# Designing a minibinder against Beta-lactamase hydrolase-like protein phosphatase-like domain-containing protein

Target sequence, from Alphaproteobacteria: MDIRKITDRYNVSPQINPEDAPAIKAAGITTVICNRPDAEVPPSHQSDAMREAVEAAGLRFEVLPITHQTMTPDRVAQQAALVDASEGPVLAYCASGTRCSILWALSQAGKQSSDAILSAVAQAGYDLGALRPTLDAAAAAQR

Starting binder: QSAEKLVKKIKNLSPEDRKEADKWIEKLRKGDIFMYDKIYDLLMSRGIKDINSMLIKKAVELL

This is the structural model for those sequences.
Amino acid sequence: MDIRKITDRYNVSPQINPEDAPAIKAAGITTVICNRPDAEVPPSHQSDAMREAVEAAGLRFEVLPITHQTMTPDRVAQQAALVDASEGPVLAYCASGTRCSILWALSQAGKQSSDAILSAVAQAGYDLGALRPTLDAAAAAQR
Amino acid sequence: QSAEKLVKKIKNLSPEDRKEADKWIEKLRKGDIFMYDKIYDLLMSRGIKDINSMLIKKAVELL
């Protein structure tokens, strides 16, 4: 289990296992967000199975599946709302944590500089430098 | 895990896996950051652990 910190409130990881849930709770996480579509994983790791294990550990579990084709402004806003609704730190997971990191980065467009956004995800181990034109465009669109 | 060690592991992939990795690496070099997920999944399925997109980027630059 590999929790990668982007901010004090937002953490990402690669795919987690059901048995990771107690350790995730012990790490101080309060909400787990599944960004990985069920079609990408076997039944043991699909959202229903993960929800059962995560909620049994006393964590909130939310599902917002993201693919390359569904990384839309609406889904970015929904992810941000799930983070805002959490009582404490969030862990979002997908295959590698990359989609979870892109969601966060896009949610921050116009709220802080692209340099600061890209530095935060790089600190967690994610190279999203190619996203800079998209971040700039998303920030401009908020005007 | 260092970028140099990851490069060696990528070079040791089977011919079929290496062909797939090269396809995704080419797209990654053109800026398709979603290919980090494809490369990550392949490497993990072959037991190559403790990797992230920064390490993948550095390894790709050395290839």

All structures and binding effects here are predicted by computer, and none is measured in a laboratory.

## Helix 4 and its neighbours in the binder

Design 1. What happens when the starting binder receives M54->I/E61->D?

Result: The pair is predicted to strengthen binding and is carried forward as the incumbent, the best design so far. Like methionine, I54 lies against target A122, G125, Y126 and D127, with a backbone hydrogen bond to G125. Position 61 makes no lasting contact either way. Binder Y36 and D37 gain packing against target T98 and A95 respectively, while target D127 loses its hydrogen bond to Y36 and its salt bridge to binder K57. These trades do not clearly explain the gain.

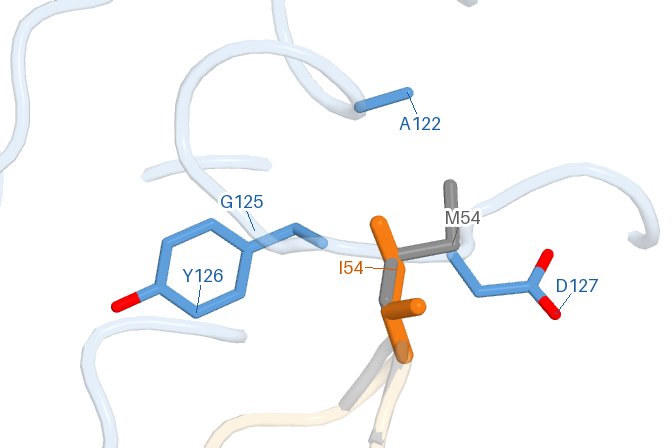
M54->I beside target A122, G125, Y126 and D127, with the old side chain gray, the new one orange and target residues blue. Dashes in these pictures mark polar contacts in a single prediction; only those that persist from model to model count as bonds in the text.

Design 2. How does the incumbent respond to N52->I/D61->E?

Result: This is expected to be a much weaker binder. It has no reliable placement on the target, so its contacts cannot be read. In the incumbent, loop residue N52 rests against target G125. Since E61 merely restores the starting residue, suspicion falls on I52, whose branched side chain may suit the turn less well than asparagine.

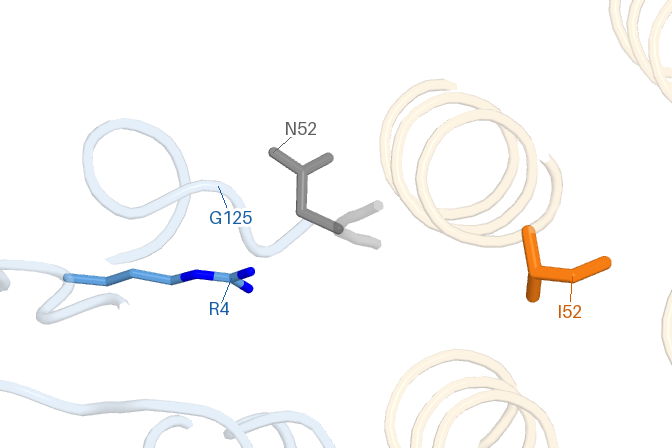
N52->I, overlaid on the earlier pose, near target R4 and G125.

Design 3. What do the longer polar side chains of D37->E/S53->Q do?

Result: Together they are predicted to weaken binding sharply, leaving no dependable model of the complex. Binder D37 had hydrogen-bonded to target S96 and paired with R99, while binder S53 had bonded to the target backbone at G125. Such interactions depend on distance, so extra length could disrupt either site, even with charge preserved.

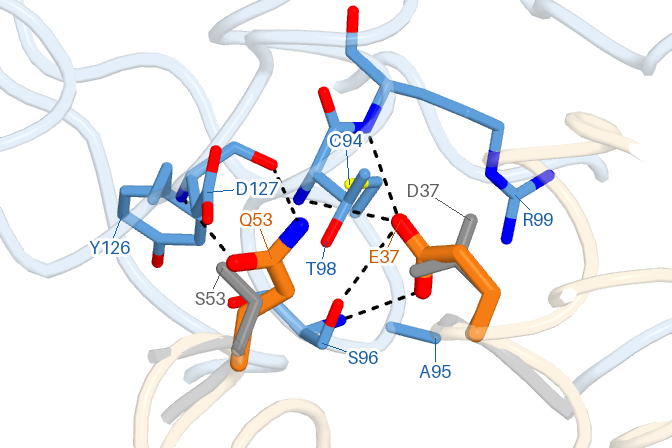
D37->E/S53->Q with target S96, T98, R99, Y126 and D127.

Design 4. What follows from the hydrophobic swaps I33->L/I54->F?

Result: A stronger binder is expected, and it becomes the incumbent. Binder residue 33 shifts from target I102 and L131 to L128, A130 and L131, still a nonpolar surface suited to leucine. F54 keeps isoleucine's packing partners, though it loses the backbone hydrogen bond to target G125. Binder Y36 regains its hydrogen bond to target D127. Improved packing is a plausible cause, but this design cannot apportion it between the swaps.

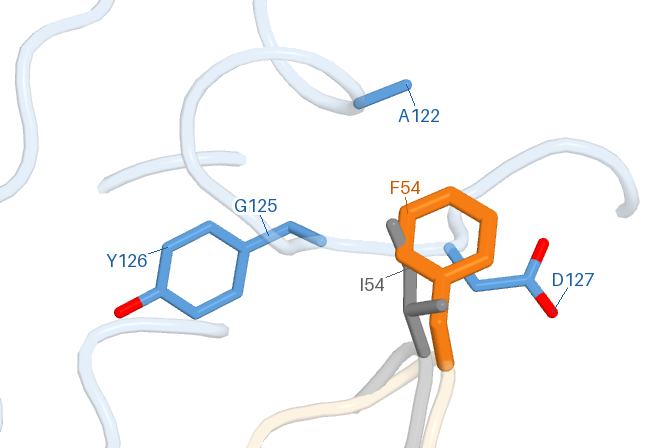
I54->F against target A122, G125, Y126 and D127.

## The face around target S96 and its flanks

Design 5. What is the effect of Y40->L alone?

Result: The swap is predicted to strengthen binding, so L40 joins L33, F54 and D61 in the incumbent. On binder helix 3, tyrosine had touched target P14, A95 and S96, whereas leucine touches only S96. Nearby, binder F34 regains target I102, binder D37 trades target A95 for T98, and binder D41 picks up A95. The smaller side chain may let the helix settle more comfortably.

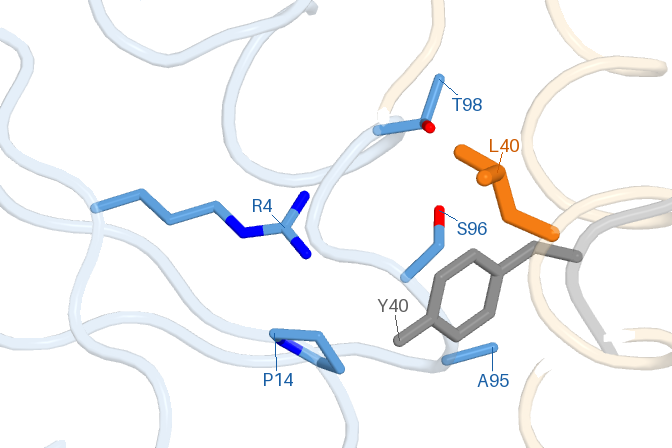
Y40->L near target P14, A95, S96 and T98.

Design 6. How does the binder fare with D41->W/F54->R?

Result: Predicted binding weakens greatly, and the binder's position becomes uncertain. Tryptophan cannot reproduce the salt bridge between binder D41 and target R36. Arginine puts a charge where binder F54 had covered target A122 and G125 through D127. Either change could be responsible.

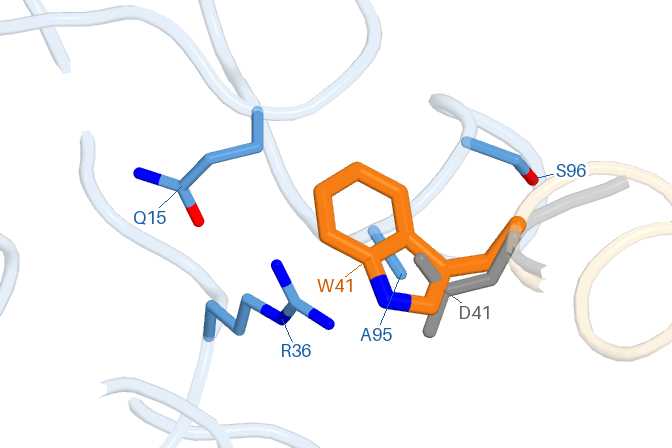
D41->W, overlaid on the earlier pose, with target Q15, R36, A95 and S96.

Design 7. What comes of Y36->F/D37->P in helix 3?

Result: The design is expected to be a far weaker binder, and it docks differently. F36 meets target P133 instead of D127, and P37 lies against target L106, L131 and T134 instead of S96, T98 and R99. The swaps remove a hydroxyl and a carboxylate that both bonded to the target, and proline can also distort a helix. Those losses may explain the move.

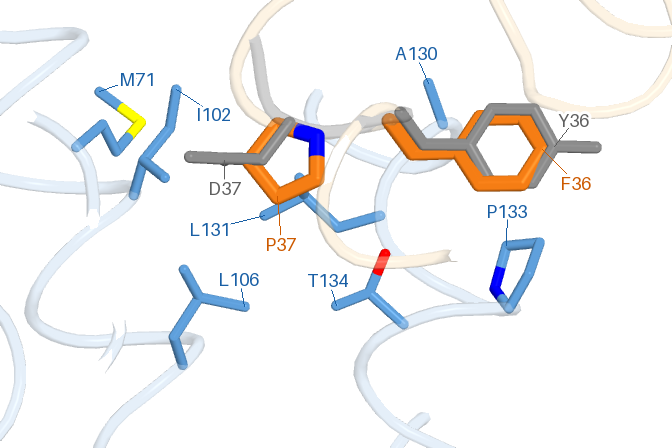
Y36->F/D37->P, with the earlier binder overlaid on the new pose, near target L106, L131, P133 and T134.

Design 8. Which way does M44->W/K57->R move predicted binding?

Result: These swaps are predicted to weaken it substantially. W44 retains methionine's contacts with target P14 and S96 and adds R4, while R57 forms a salt bridge with target D127, which lysine only grazed. However, binder I51 loses its backbone hydrogen bond to R4, and binder D37 leaves target T98. The bulky indole may disturb its neighbours at a cost that outweighs the new contacts.

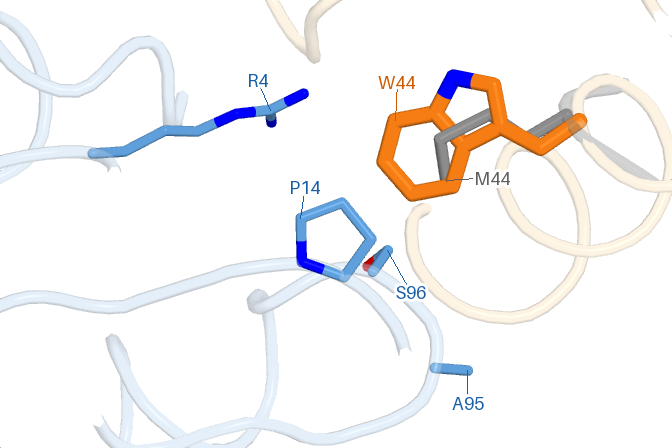
M44->W among target R4, P14, A95 and S96.

Design 9. What if the binder carries D37->H/I51->W?

Result: Much weaker binding is expected, with no trustworthy bound arrangement. Histidine lacks the negative charge that paired D37 with target R99. Binder I51 had bonded to target R4 through its backbone, which tryptophan could also do in principle, although its bulk might reshape the loop. The two effects cannot be separated here.

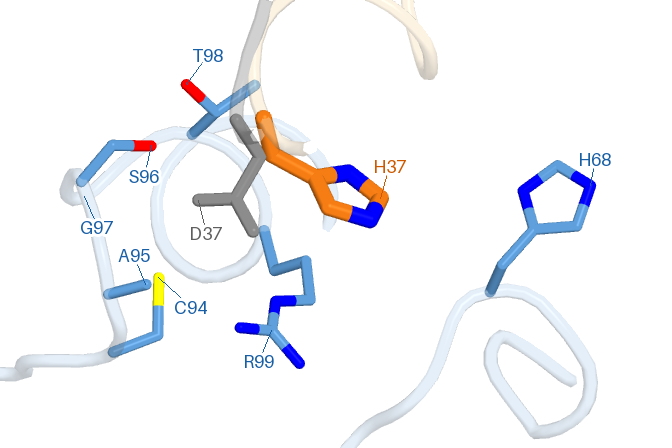
D37->H with target H68, S96, T98 and R99.

## The target loop from G125 to D127

Design 10. What does F54->I do on its own?

Result: Returning to isoleucine is predicted to weaken binding, so F54 stays. I54 still touches target A122, G125 and D127 but misses Y126. Binder S53 also loses its packing against Y126 and D127, though it gains a hydrogen bond to the D127 backbone. This single swap suggests that the broad aromatic ring helps seat the start of helix 4.

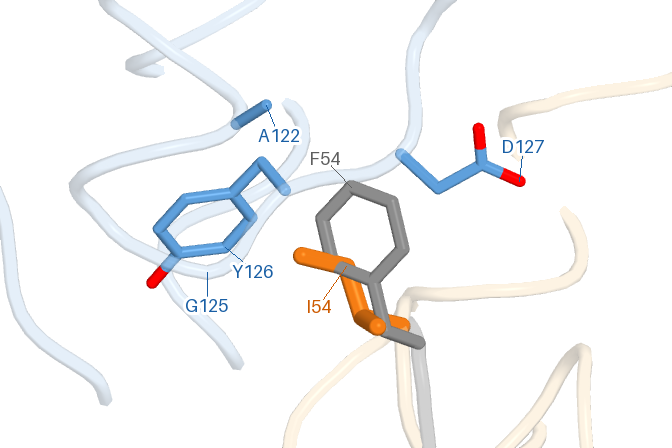
F54->I beside target A122, G125, Y126 and D127.

Design 11. How do the acidic swaps D41->E/S53->D turn out?

Result: They are expected to give a much weaker binder. E41 keeps the salt bridge to target R36 but loses A95, and D53 keeps the backbone bond to target G125. Binder K57 gains a salt bridge to target D127, while binder D37 and M44 lose packing against target T98 and S96 respectively. These modest changes hardly explain so large a drop, though repulsion between D53 and target D127 may contribute.

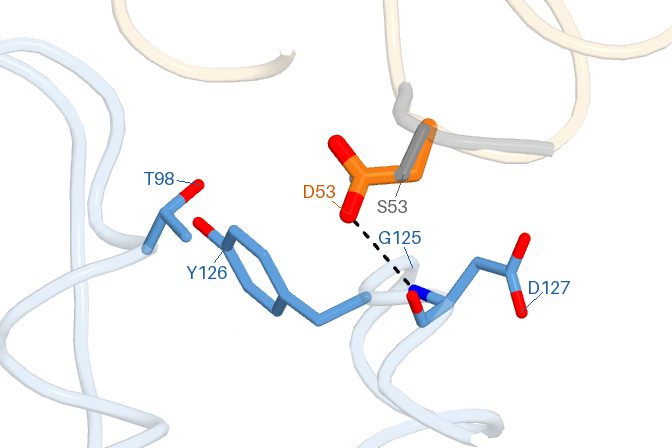
S53->D near target T98, G125, Y126 and D127.

Design 12. What is the outcome of L33->M/S53->Y?

Result: The pair is predicted to weaken binding severely, and no credible docking emerges. Methionine preserves the nonpolar character with which L33 met target L128, A130 and L131. Tyrosine is the more drastic change, because S53 had nestled against the target backbone at G125. Crowding there is a reasonable but unproven explanation.

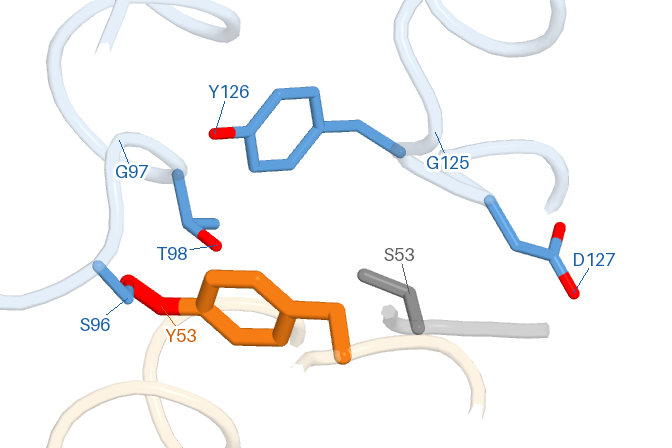
S53->Y with target S96, T98, G125, Y126 and D127.

Design 13. What happens with F54->R as the only swap?

Result: A far weaker binder is expected, again without a well-defined position on the target. Arginine alone is therefore enough to cause a loss like that of design 6, which leaves the effect of D41->W unknown. Although acidic target D127 is close by, this patch appears to prefer nonpolar packing to a flexible, charged side chain.

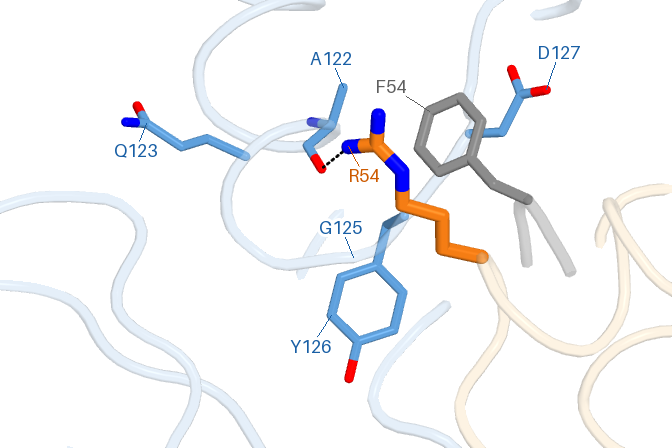
F54->R beside target A122, G125, Y126 and D127.

## The nonpolar contacts on either side of the polar centre

Design 14. Where does F34->L/M44->N leave the binder?

Result: This combination is predicted to weaken binding. L34 keeps target H68 and I102 but loses M71 and R99, and N44 gives up methionine's contacts with target P14 and S96. Binder D37 and K38 gain contacts with H68, while binder I51 loses its bond to target R4. The smaller side chains probably cover the surface less fully.

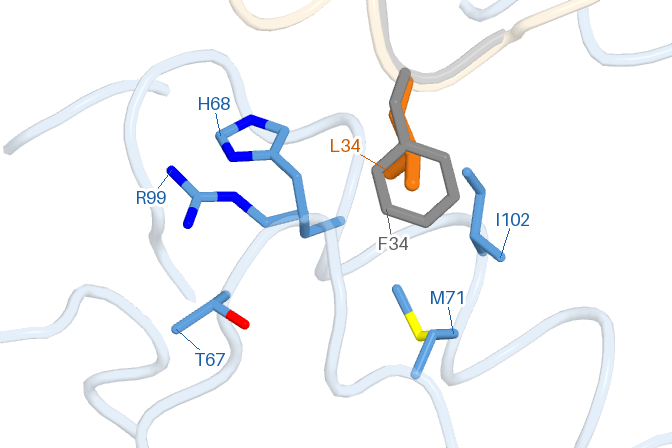
F34->L among target H68, M71, R99 and I102.

Design 15. What does S53->D/F54->Q do at the start of helix 4?

Result: Binding is expected to be much weaker. D53 hydrogen-bonds to target T98, and Q54 to the target backbone at A122 and G125. Yet of phenylalanine's packing only the G125 contact survives, and binder L33, D37 and D41 lose target L131, T98 and A95 respectively. Polar groups must shed water to bond at an interface, so the new bonds may not repay the lost packing.

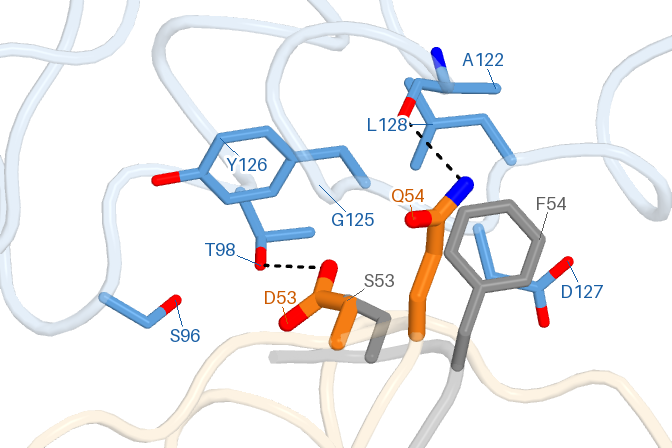
S53->D/F54->Q with target T98, A122, G125, Y126 and D127.

Design 16. How does F34->N/D37->S compare with the incumbent?

Result: The swaps are predicted to weaken binding drastically, and the bound geometry is unresolved. Asparagine is unlikely to match the reach of F34 across target H68, M71, R99 and I102, and serine cannot replace the salt bridge from D37 to R99. Both losses may matter.

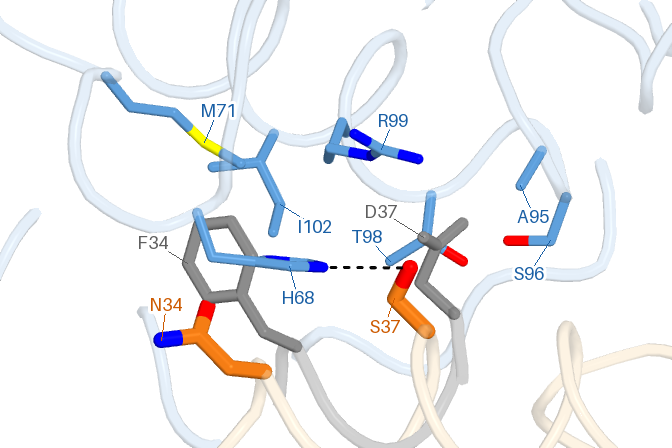
F34->N/D37->S near target H68, M71, S96, R99 and I102.

## What this target wants from a binder

The best overall is design 5, which carries I33->L/Y40->L/M54->F/E61->D relative to the start. It is expected to be a much stronger binder than the starting design, and its interface is modelled with confidence.

Final binder: QSAEKLVKKIKNLSPEDRKEADKWIEKLRKGDLFMYDKILDLLMSRGIKDINSFLIKKAVDLL

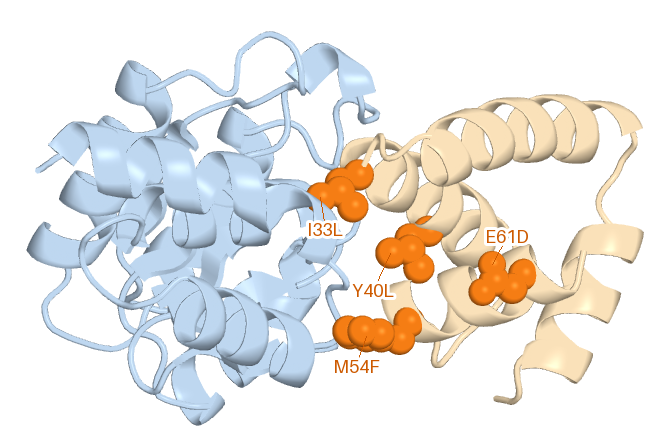
The final complex, with the target pale blue, the binder pale orange and side chains that differ from the start as orange spheres.

On binder helix 3, the predictions favor an acidic centre, with D37 facing target S96 and R99, and D41 facing target R36. Every design that replaces D37 fares much worse, although each includes another swap. Around that centre, the favored binder has nonpolar L33, F34 and M44, with Y36 hydrogen-bonding to target D127. At position 40, leucine is preferred to tyrosine.

At the target loop from G125 to D127, the predictions favor keeping binder N52, a small neutral serine at 53 and a hydrophobic residue at 54, where phenylalanine outperforms isoleucine. They argue directly against arginine at 54. Less certainly, because the evidence comes from paired swaps, they discourage bulk or negative charge at 53, glutamine at 54, smaller residues at 34, and tryptophan or asparagine at 44. An added salt bridge or hydrogen bond does not ensure stronger predicted binding when the surrounding packing is disturbed.